The target was a DUF4160 domain-containing protein from Acetobacteraceae, and the sequence used may represent just one domain of it. Its site consisted of a helical surface, bearing charged, polar and hydrophobic side chains, together with a neighbouring strand and loop.

Target sequence: MPTVLRFAGFRVVIYPNDHHPAHVHVIGGDGEAVFVIGKPARLIRSTGLSARDITTAQDVIEKNAEKLIQEWSAIHGNRN

The binder was a nanobody (VHH) of 124 residues, numbered here sequentially along the chain rather than by an antibody convention.

Starting sequence: QVQLVESGGGSVQAGGSLRLSCAASGSSLNYYMVAWFRQAPGKGREGVAVILNRARYADAVKGRFTISQDNAKNTLYLQMNSLKPEDTAMYYCAAVSLEDMRKPNMKEEEFAYWGQGTQVTVSS

Predicted starting complex, target first:
Amino acid sequence: MPTVLRFAGFRVVIYPNDHHPAHVHVIGGDGEAVFVIGKPARLIRSTGLSARDITTAQDVIEKNAEKLIQEWSAIHGNRN
Amino acid sequence: QVQLVESGGGSVQAGGSLRLSCAASGSSLNYYMVAWFRQAPGKGREGVAVILNRARYADAVKGRFTISQDNAKNTLYLQMNSLKPEDTAMYYCAAVSLEDMRKPNMKEEEFAYWGQGTQVTVSS
């Protein structure tokens, strides 16, 4: 399971068998959130995370959006 | 680990402006939550501004101070306008890695790396 970033006790994961749009899973002990990578990062779904944790995750993903897109492309191939 | 060096402090009259810089080396600030703190003589060190993605400010400086980050130069800035004598303090740049941070806030104990400080003196 390729963790591409860690923050505040969460893991940011890109699964190899995932599909468009480019997205990441933010995984903590109590839950998970899924975001489309970008500025802004768009929340697709969440379970078991507080509103504050979701906001922090969004900020971290946006801060690192370029790197996360590069990691996505390295795993899933780049399509222009 | 990241090393932080502040500059840009000095003496200025009330109403004046200063821009502080914090040059980072050893690691990219992209992987850190970064902040400015200040400490007046005889007082505790208090948070001034923090940036993870969006900036947050202490009430006392809102509208007068602006934190910003230049990732190409790996440098954090604090633009201080409309300075008041009560802004007189030693100003510190601080950082904590995204991996080690707990919650975005301006609490001193949440930050692991500190610069040496730069003095700002605002005269009446």

All structures and effects on binding described here came from computational prediction, not from experiment.

In the starting model, all three binding loops of the nanobody met the target. In CDR1, Tyr31 lay against target Lys67, and the backbone of Tyr32 was hydrogen-bonded to target Lys63. In CDR2, Leu52, Asn53 and Arg54 faced the helical stretch from target Asp59 to Lys63, with Arg54 forming salt bridges to Asp59 and Glu62. In CDR3, Leu98, Glu99 and Met101 covered target Arg6, Phe7 and Ala8, while Lys103 and Pro104 sat by target Arg52 and Thr56, respectively. Each step altered the binder and was compared with the baseline, the best design up to that point.

The first step, p.Ala55Gly in CDR2, improved the modelled interface and became the baseline. Neither alanine nor glycine kept a steady contact with the target, so direct interactions did not explain the gain. Glycine permits backbone angles that are unfavourable for other residues, and it may have helped the loop settle.

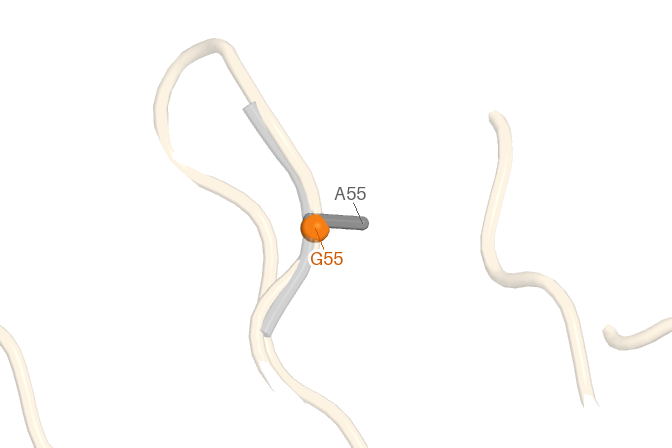
The site of p.Ala55Gly, with no target residue near enough to draw; in the close-ups, the old side chain is gray, the new one orange and target residues blue. Throughout, dashed lines are the polar contacts of just the one model drawn; the description keeps to bonds found in a majority of the models.

With p.Asn53Arg, also in CDR2, the modelled interaction got weaker, and the baseline stayed. Asparagine had rested against target Asp59 and hydrogen-bonded to Glu62. Arginine lay against both and formed a salt bridge with Glu62, while binder Lys103 gained contact with target Arg52. Complementary charge was therefore not enough, perhaps because a long, flexible side chain was costly to accommodate here.

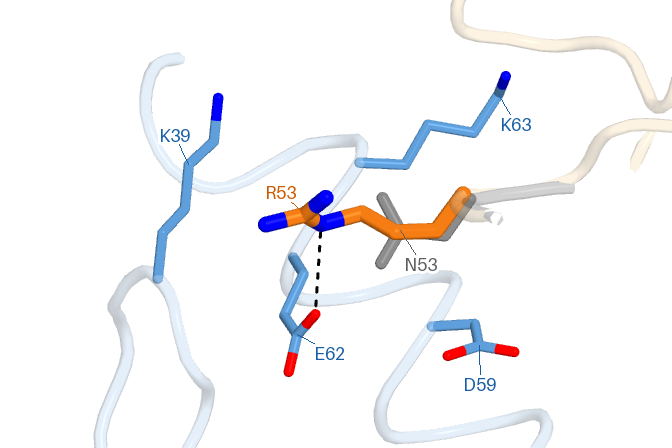
The p.Asn53Arg substitution with target Lys39, Asp59, Glu62 and Lys63.

The CDR1 substitution p.Tyr32Pro was predicted to be very harmful. Tyr32 had bonded to target Lys63 through its backbone, whereas the variant could not be placed reliably on the target. Proline restricts the main chain and lacks an amide hydrogen, so it may have disturbed the loop shape that supported this bond.

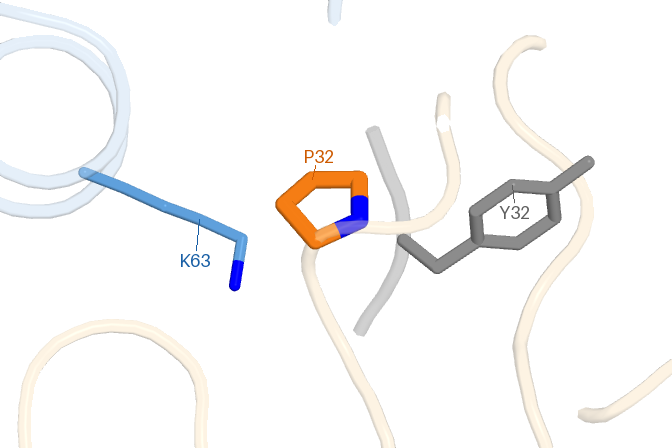
The p.Tyr32Pro variant overlaid on the baseline pose, beside target Lys63.

In CDR3, p.Leu98Phe was far inferior by the score. Leucine had nestled against target Phe7 and Val60 and made a backbone-to-backbone hydrogen bond with Ala8. With phenylalanine, no dependable binding mode emerged. The rigid ring was probably too bulky for this hydrophobic patch.

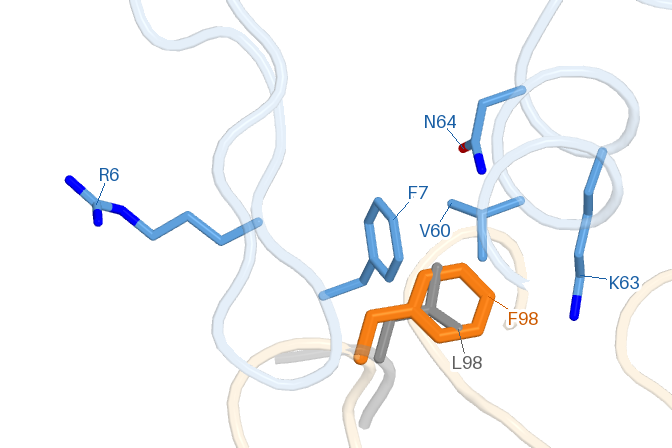
The p.Leu98Phe substitution among target Arg6, Phe7, Val60, Lys63 and Asn64.

The modelled interface deteriorated sharply with p.Asn30Tyr in CDR1. Asn30 had only grazed target Lys63 and Asn64, yet the tyrosine variant had no well-defined position on the target. Such light contacts hardly accounted for the loss, although a large ring might have crowded the helix or reshaped the loop.

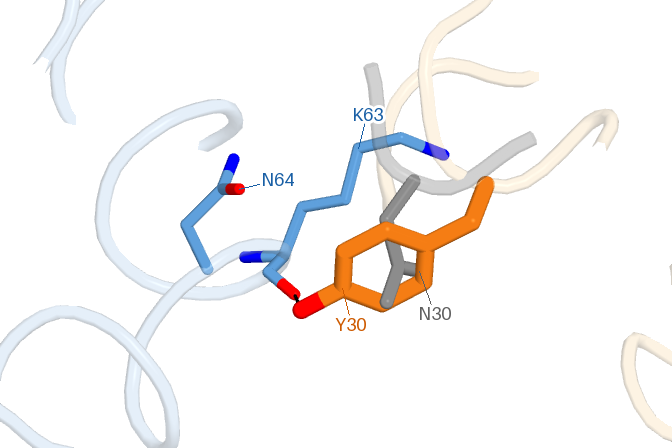
The p.Asn30Tyr substitution near target Lys63 and Asn64.

Removing a side chain through p.Asn53Gly was predicted to diminish binding. Glycine kept only a marginal contact with target Asp59, and the hydrogen bond to Glu62 disappeared. This suggested that the polar side chain had been making a useful contribution.

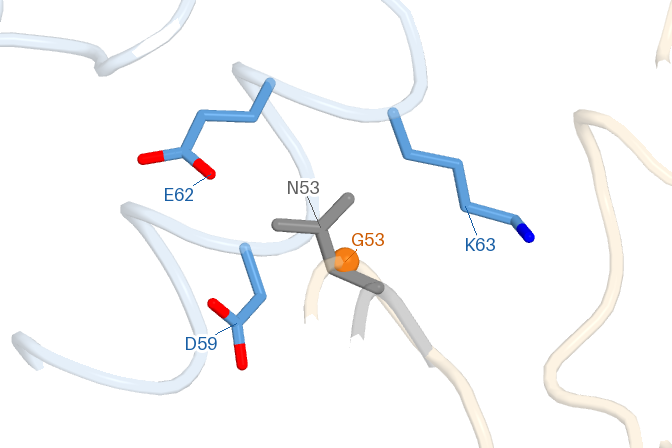
The p.Asn53Gly substitution with target Asp59, Glu62 and Lys63.

At the same position, p.Asn53Leu made the modelled interaction much weaker, and the prediction gave no trustworthy arrangement of the complex. Leucine is close to asparagine in size, but its side chain cannot form hydrogen bonds. A hydrocarbon group was probably a poor neighbour for the carboxylates of target Asp59 and Glu62.

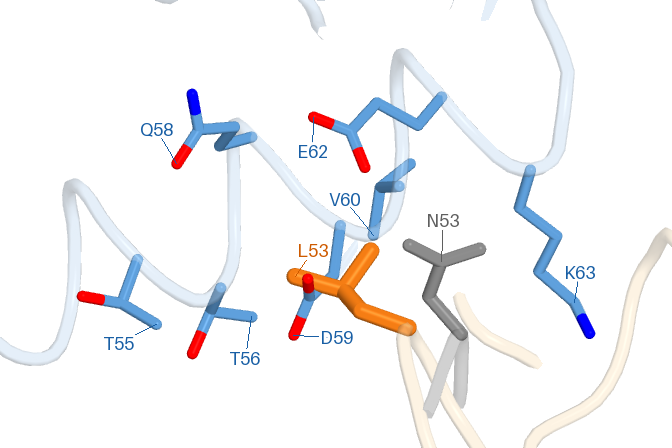
The p.Asn53Leu variant superimposed on the baseline pose, with target Thr55, Thr56, Gln58, Asp59, Val60, Glu62 and Lys63.

Next, p.Leu52Val in CDR2 proved inferior by the score. Like leucine, valine lay against target Asp59 and Val60 and kept the backbone hydrogen bond to Lys63. The partners were unchanged and so did not explain the decline, but the shorter side chain may have filled the space less snugly.

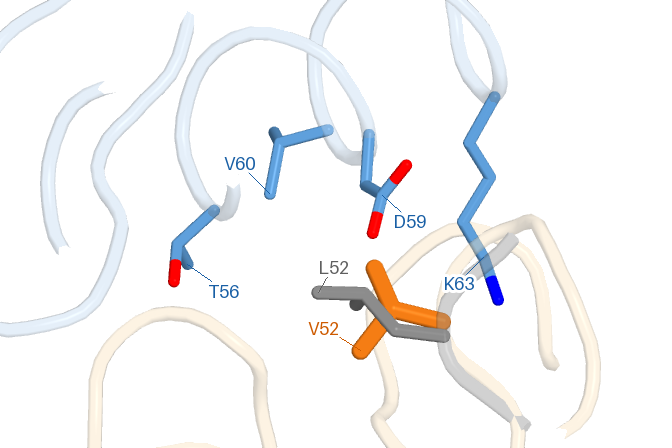
The p.Leu52Val substitution facing target Thr56, Asp59, Val60 and Lys63.

The CDR1 substitution p.Tyr31Phe was predicted to be harmless, but offered no clear gain and was not adopted. In the baseline, tyrosine touched target Leu5 and Lys67; phenylalanine retained only Lys67. Neither the hydroxyl group nor the Leu5 contact appeared to matter much.

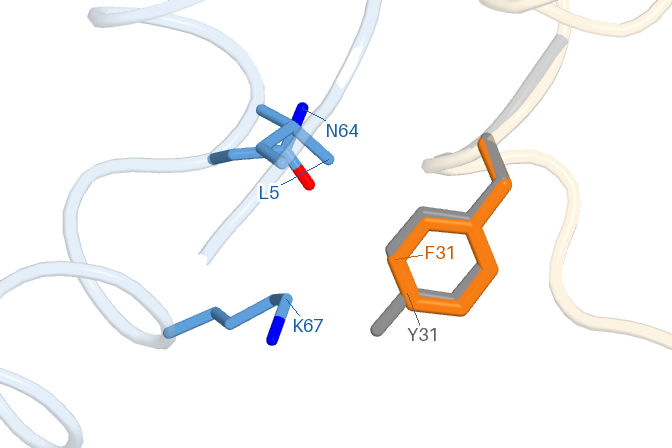
The p.Tyr31Phe substitution with target Leu5, Asn64 and Lys67.

Introducing an indole ring with p.Leu52Trp was predicted to diminish binding greatly. Where leucine had fitted against target Asp59 and Val60, with its backbone bonded to Lys63, tryptophan left the binding mode unresolved. The likely cause was a lack of room against the helix.

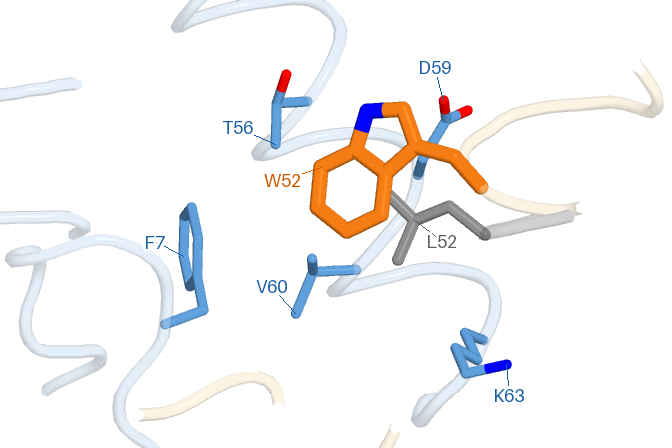
The p.Leu52Trp variant laid over the baseline pose, with target Phe7, Thr56, Asp59, Val60 and Lys63.

The CDR3 pair p.Lys103His + p.Phe111Tyr was predicted to boost binding, and both substitutions entered the baseline. Lys103 had held a positive charge close to that of target Arg52. Histidine, which is mostly uncharged at neutral pH, instead lay against that arginine and hydrogen-bonded to it. Position 111 had no lasting target contact before or after. Relief of charge repulsion was a plausible explanation, but neither substitution was tried alone, so the credit could not be assigned.

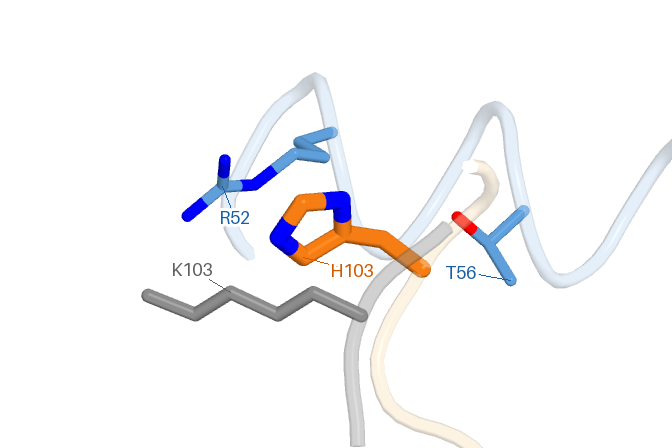
The p.Lys103His substitution beside target Arg52 and Thr56.

The modelled interface deteriorated with p.Glu99Gln in CDR3. Both side chains rested against target Arg6, but a hydrogen bond elsewhere, from binder framework residue Gln69 to target Lys63, was lost. Although Glu99 had shown no salt bridge, its negative charge may have suited the nearby arginine better than a neutral amide did.

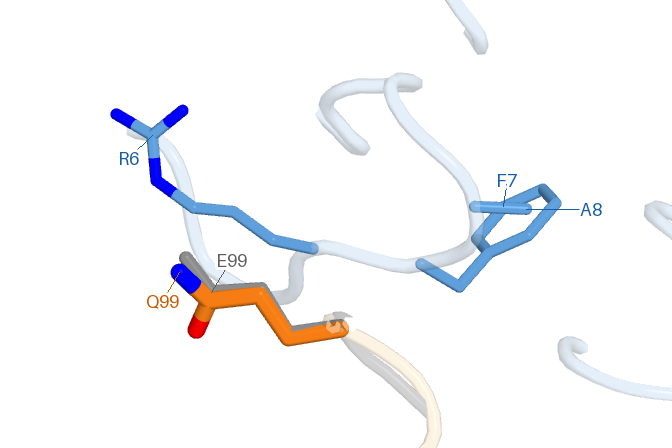
The p.Glu99Gln substitution with target Arg6, Phe7 and Ala8.

Together, p.Asn53Lys + p.Glu99Asp were predicted to be severely harmful. The baseline residues had engaged target Asp59 and Glu62 from position 53 and target Arg6 from position 99, but the variant found no convincing placement. Lysine may have been too long, as suspected for arginine, or aspartate too short; the step could not separate these possibilities.

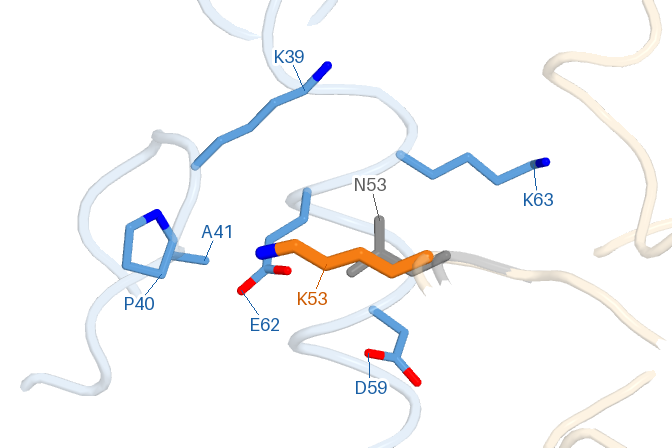
The p.Asn53Lys substitution, with the variant overlaid on the baseline pose, near target Lys39, Pro40, Ala41, Asp59, Glu62 and Lys63.

In CDR1, p.Tyr31Phe + p.Tyr32Asp left the modelled interaction far weaker. The contacts of position 31 with target Leu5 and Lys67 vanished, as did the backbone bond from position 32 to Lys63, and both new residues merely brushed Lys63. Binder His103 gained hydrogen bonds to target Asp53 and Thr56, which did not compensate. Since p.Tyr31Phe alone had been neutral in an earlier baseline, suspicion fell mainly on the aspartate. The Tyr32 ring may have supported the loop even though the bond to the target came from the backbone.

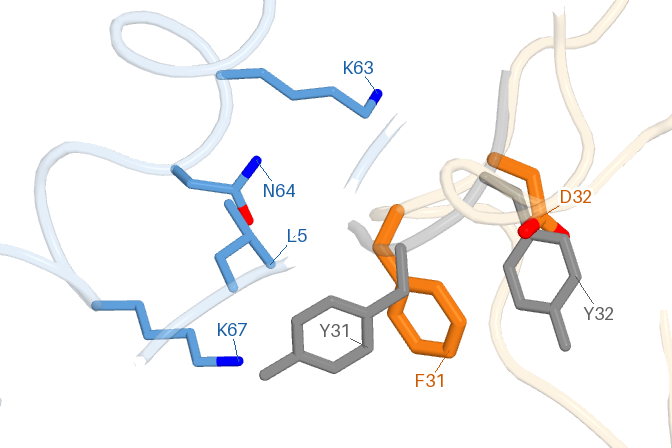
The p.Tyr31Phe + p.Tyr32Asp substitutions with target Leu5, Lys63, Asn64 and Lys67.

The combination p.Leu52Gln + p.Glu99Asp was greatly inferior by the score. Leu52 had covered target Asp59, Val60 and Lys63, and Glu99 had touched target Arg6; with both replaced, the nanobody's position became uncertain. A polar amide would be expected to suit Val60 poorly, but p.Glu99Asp was common to this step and the earlier lysine pair and could have contributed to both losses.

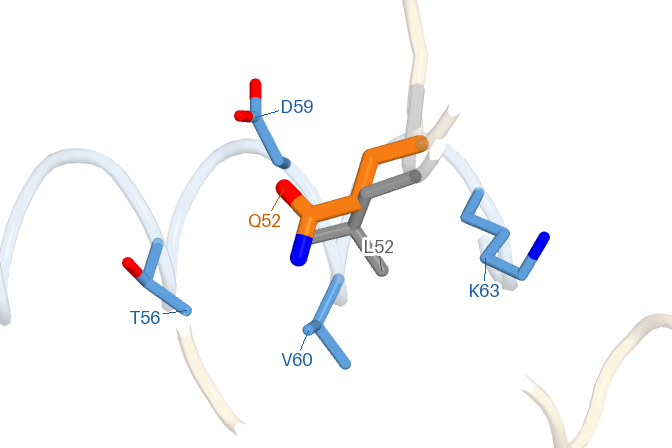
The p.Leu52Gln substitution, with the variant superimposed on the baseline pose, beside target Thr56, Asp59, Val60 and Lys63.

Tried on the updated baseline, p.Leu98Phe was again predicted to be very harmful. No reliable complex replaced the one in which leucine met target Phe7, Val60 and Ala8. The repetition strengthened the inference that this spot had little room for an aromatic ring.

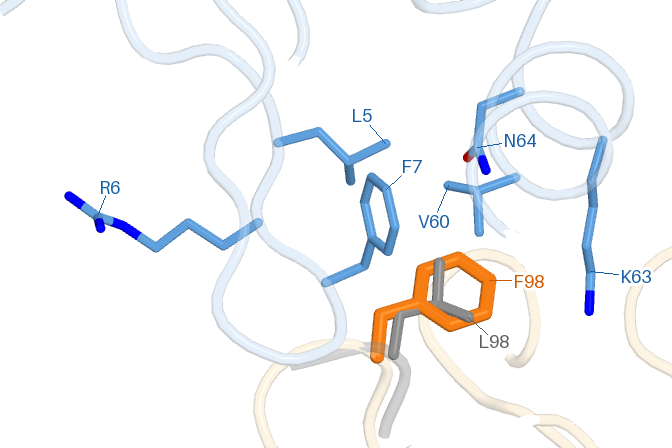
The p.Leu98Phe substitution with target Leu5, Arg6, Phe7, Val60, Lys63 and Asn64.

With p.Tyr31Gln, predicted binding was essentially unchanged, and the baseline was retained. Glutamine gave up the contacts with target Leu5 and Lys67 without forming steady new ones, and the bond between binder Gln69 and target Lys63 also lapsed. Position 31 thus seemed permissive. The result also cast doubt on the loss of the Gln69 bond as the reason for the decline with p.Glu99Gln.

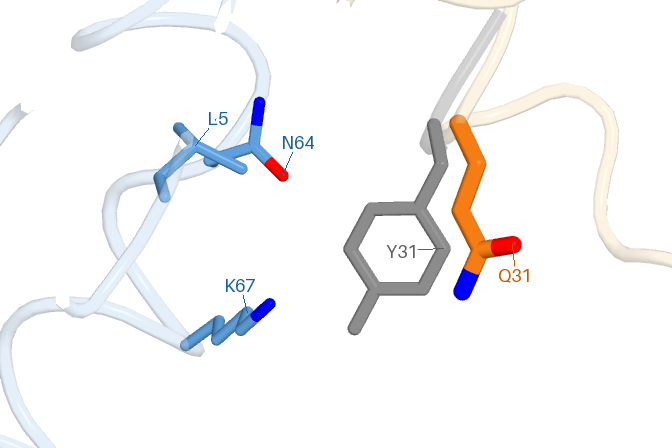
The p.Tyr31Gln substitution near target Leu5, Asn64 and Lys67.

The modelled interface deteriorated steeply with p.Leu52Tyr. Leucine's fit against target Asp59, Val60 and Lys63 gave way to a complex that could not be modelled with confidence. Taken with the valine and tryptophan results, this pointed to a narrow size preference, with aromatic rings tolerated much less than a smaller aliphatic group.

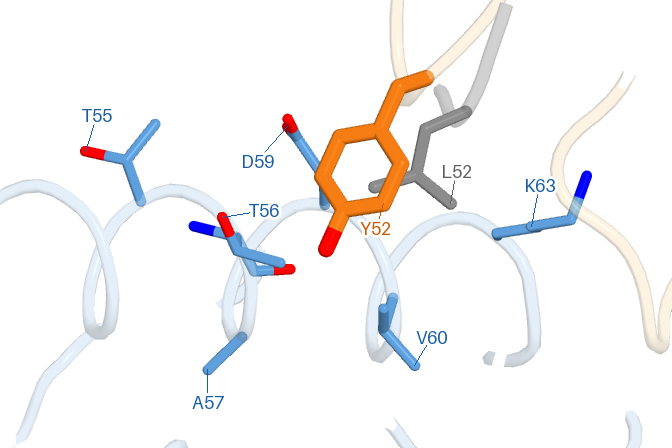
The p.Leu52Tyr variant laid over the baseline pose, with target Thr55, Thr56, Ala57, Asp59, Val60 and Lys63.

The substitution p.Asn53Ser was predicted to be helpful and was carried into the baseline. Serine preserved both the contact with target Asp59 and the hydrogen bond to Glu62, while the backbone of binder Leu29 gained a hydrogen bond to target Lys63. A compact hydroxyl group may have satisfied Glu62 while letting the loops sit more comfortably. That reading agreed with the poorer predictions for glycine, leucine and the long basic side chains.

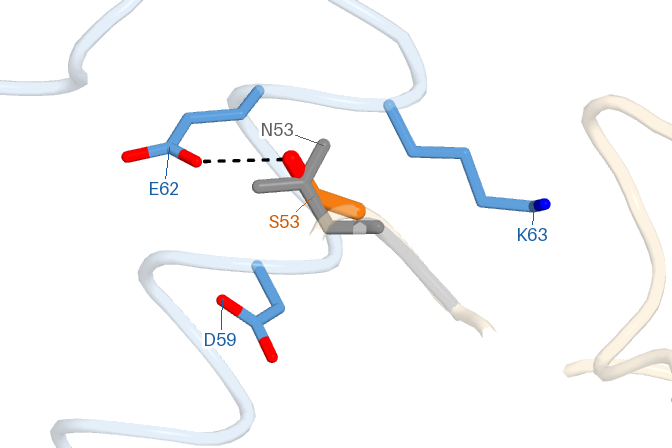
The p.Asn53Ser substitution with target Asp59, Glu62 and Lys63.

The best design overall carried p.Asn53Ser + p.Ala55Gly + p.Lys103His + p.Phe111Tyr. It was far superior to the starting nanobody by the score, although confidence in its predicted interface was only moderate.

Final sequence: QVQLVESGGGSVQAGGSLRLSCAASGSSLNYYMVAWFRQAPGKGREGVAVILSRGRYADAVKGRFTISQDNAKNTLYLQMNSLKPEDTAMYYCAAVSLEDMRHPNMKEEEYAYWGQGTQVTVSS

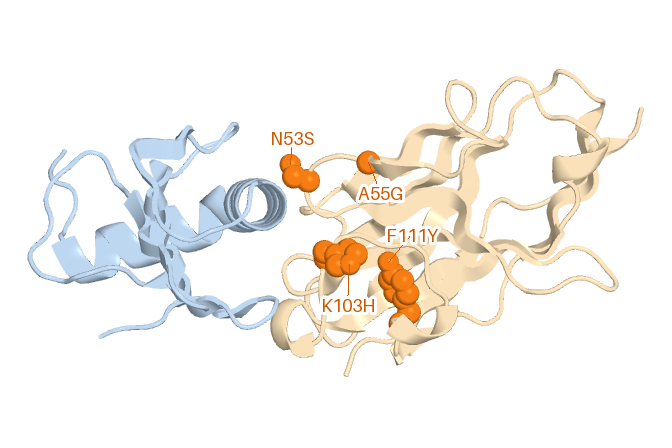
The whole final complex, with the target pale blue, the binder pale orange and the side chains that differ from the start shown as orange spheres.

In the final model, target Lys63 was a hub for hydrogen bonds, engaging the backbones of binder Leu29, Tyr32 and Leu52 as well as Gln69, while the backbone of binder Asn30 bonded to target Asn64. Binder Arg54 and Arg56 formed salt bridges with target Asp59, and binder Met101 and Pro104 rested on target Ala8 and Thr56, respectively. The side-chain preferences of these last four positions were not explored.

For this target, the predictions favoured leucine at binder positions 52 and 98, where a medium-sized aliphatic side chain covered the patch around target Val60 and Phe7. They favoured a small hydrogen-bonding residue at 53, best of all serine, facing target Asp59 and Glu62, and glutamate at 99 beside target Arg6. Glycine was preferred to alanine at 55, and histidine at 103, next to target Arg52, was favoured in combination with tyrosine at 111. Asn30 and Tyr32 were best left in place, whereas position 31 tolerated both phenylalanine and glutamine. The predictions argued against aromatic rings at 30, 52 and 98, against shortening Leu52, against proline and probably aspartate at 32, and against a long, hydrophobic or absent side chain at 53.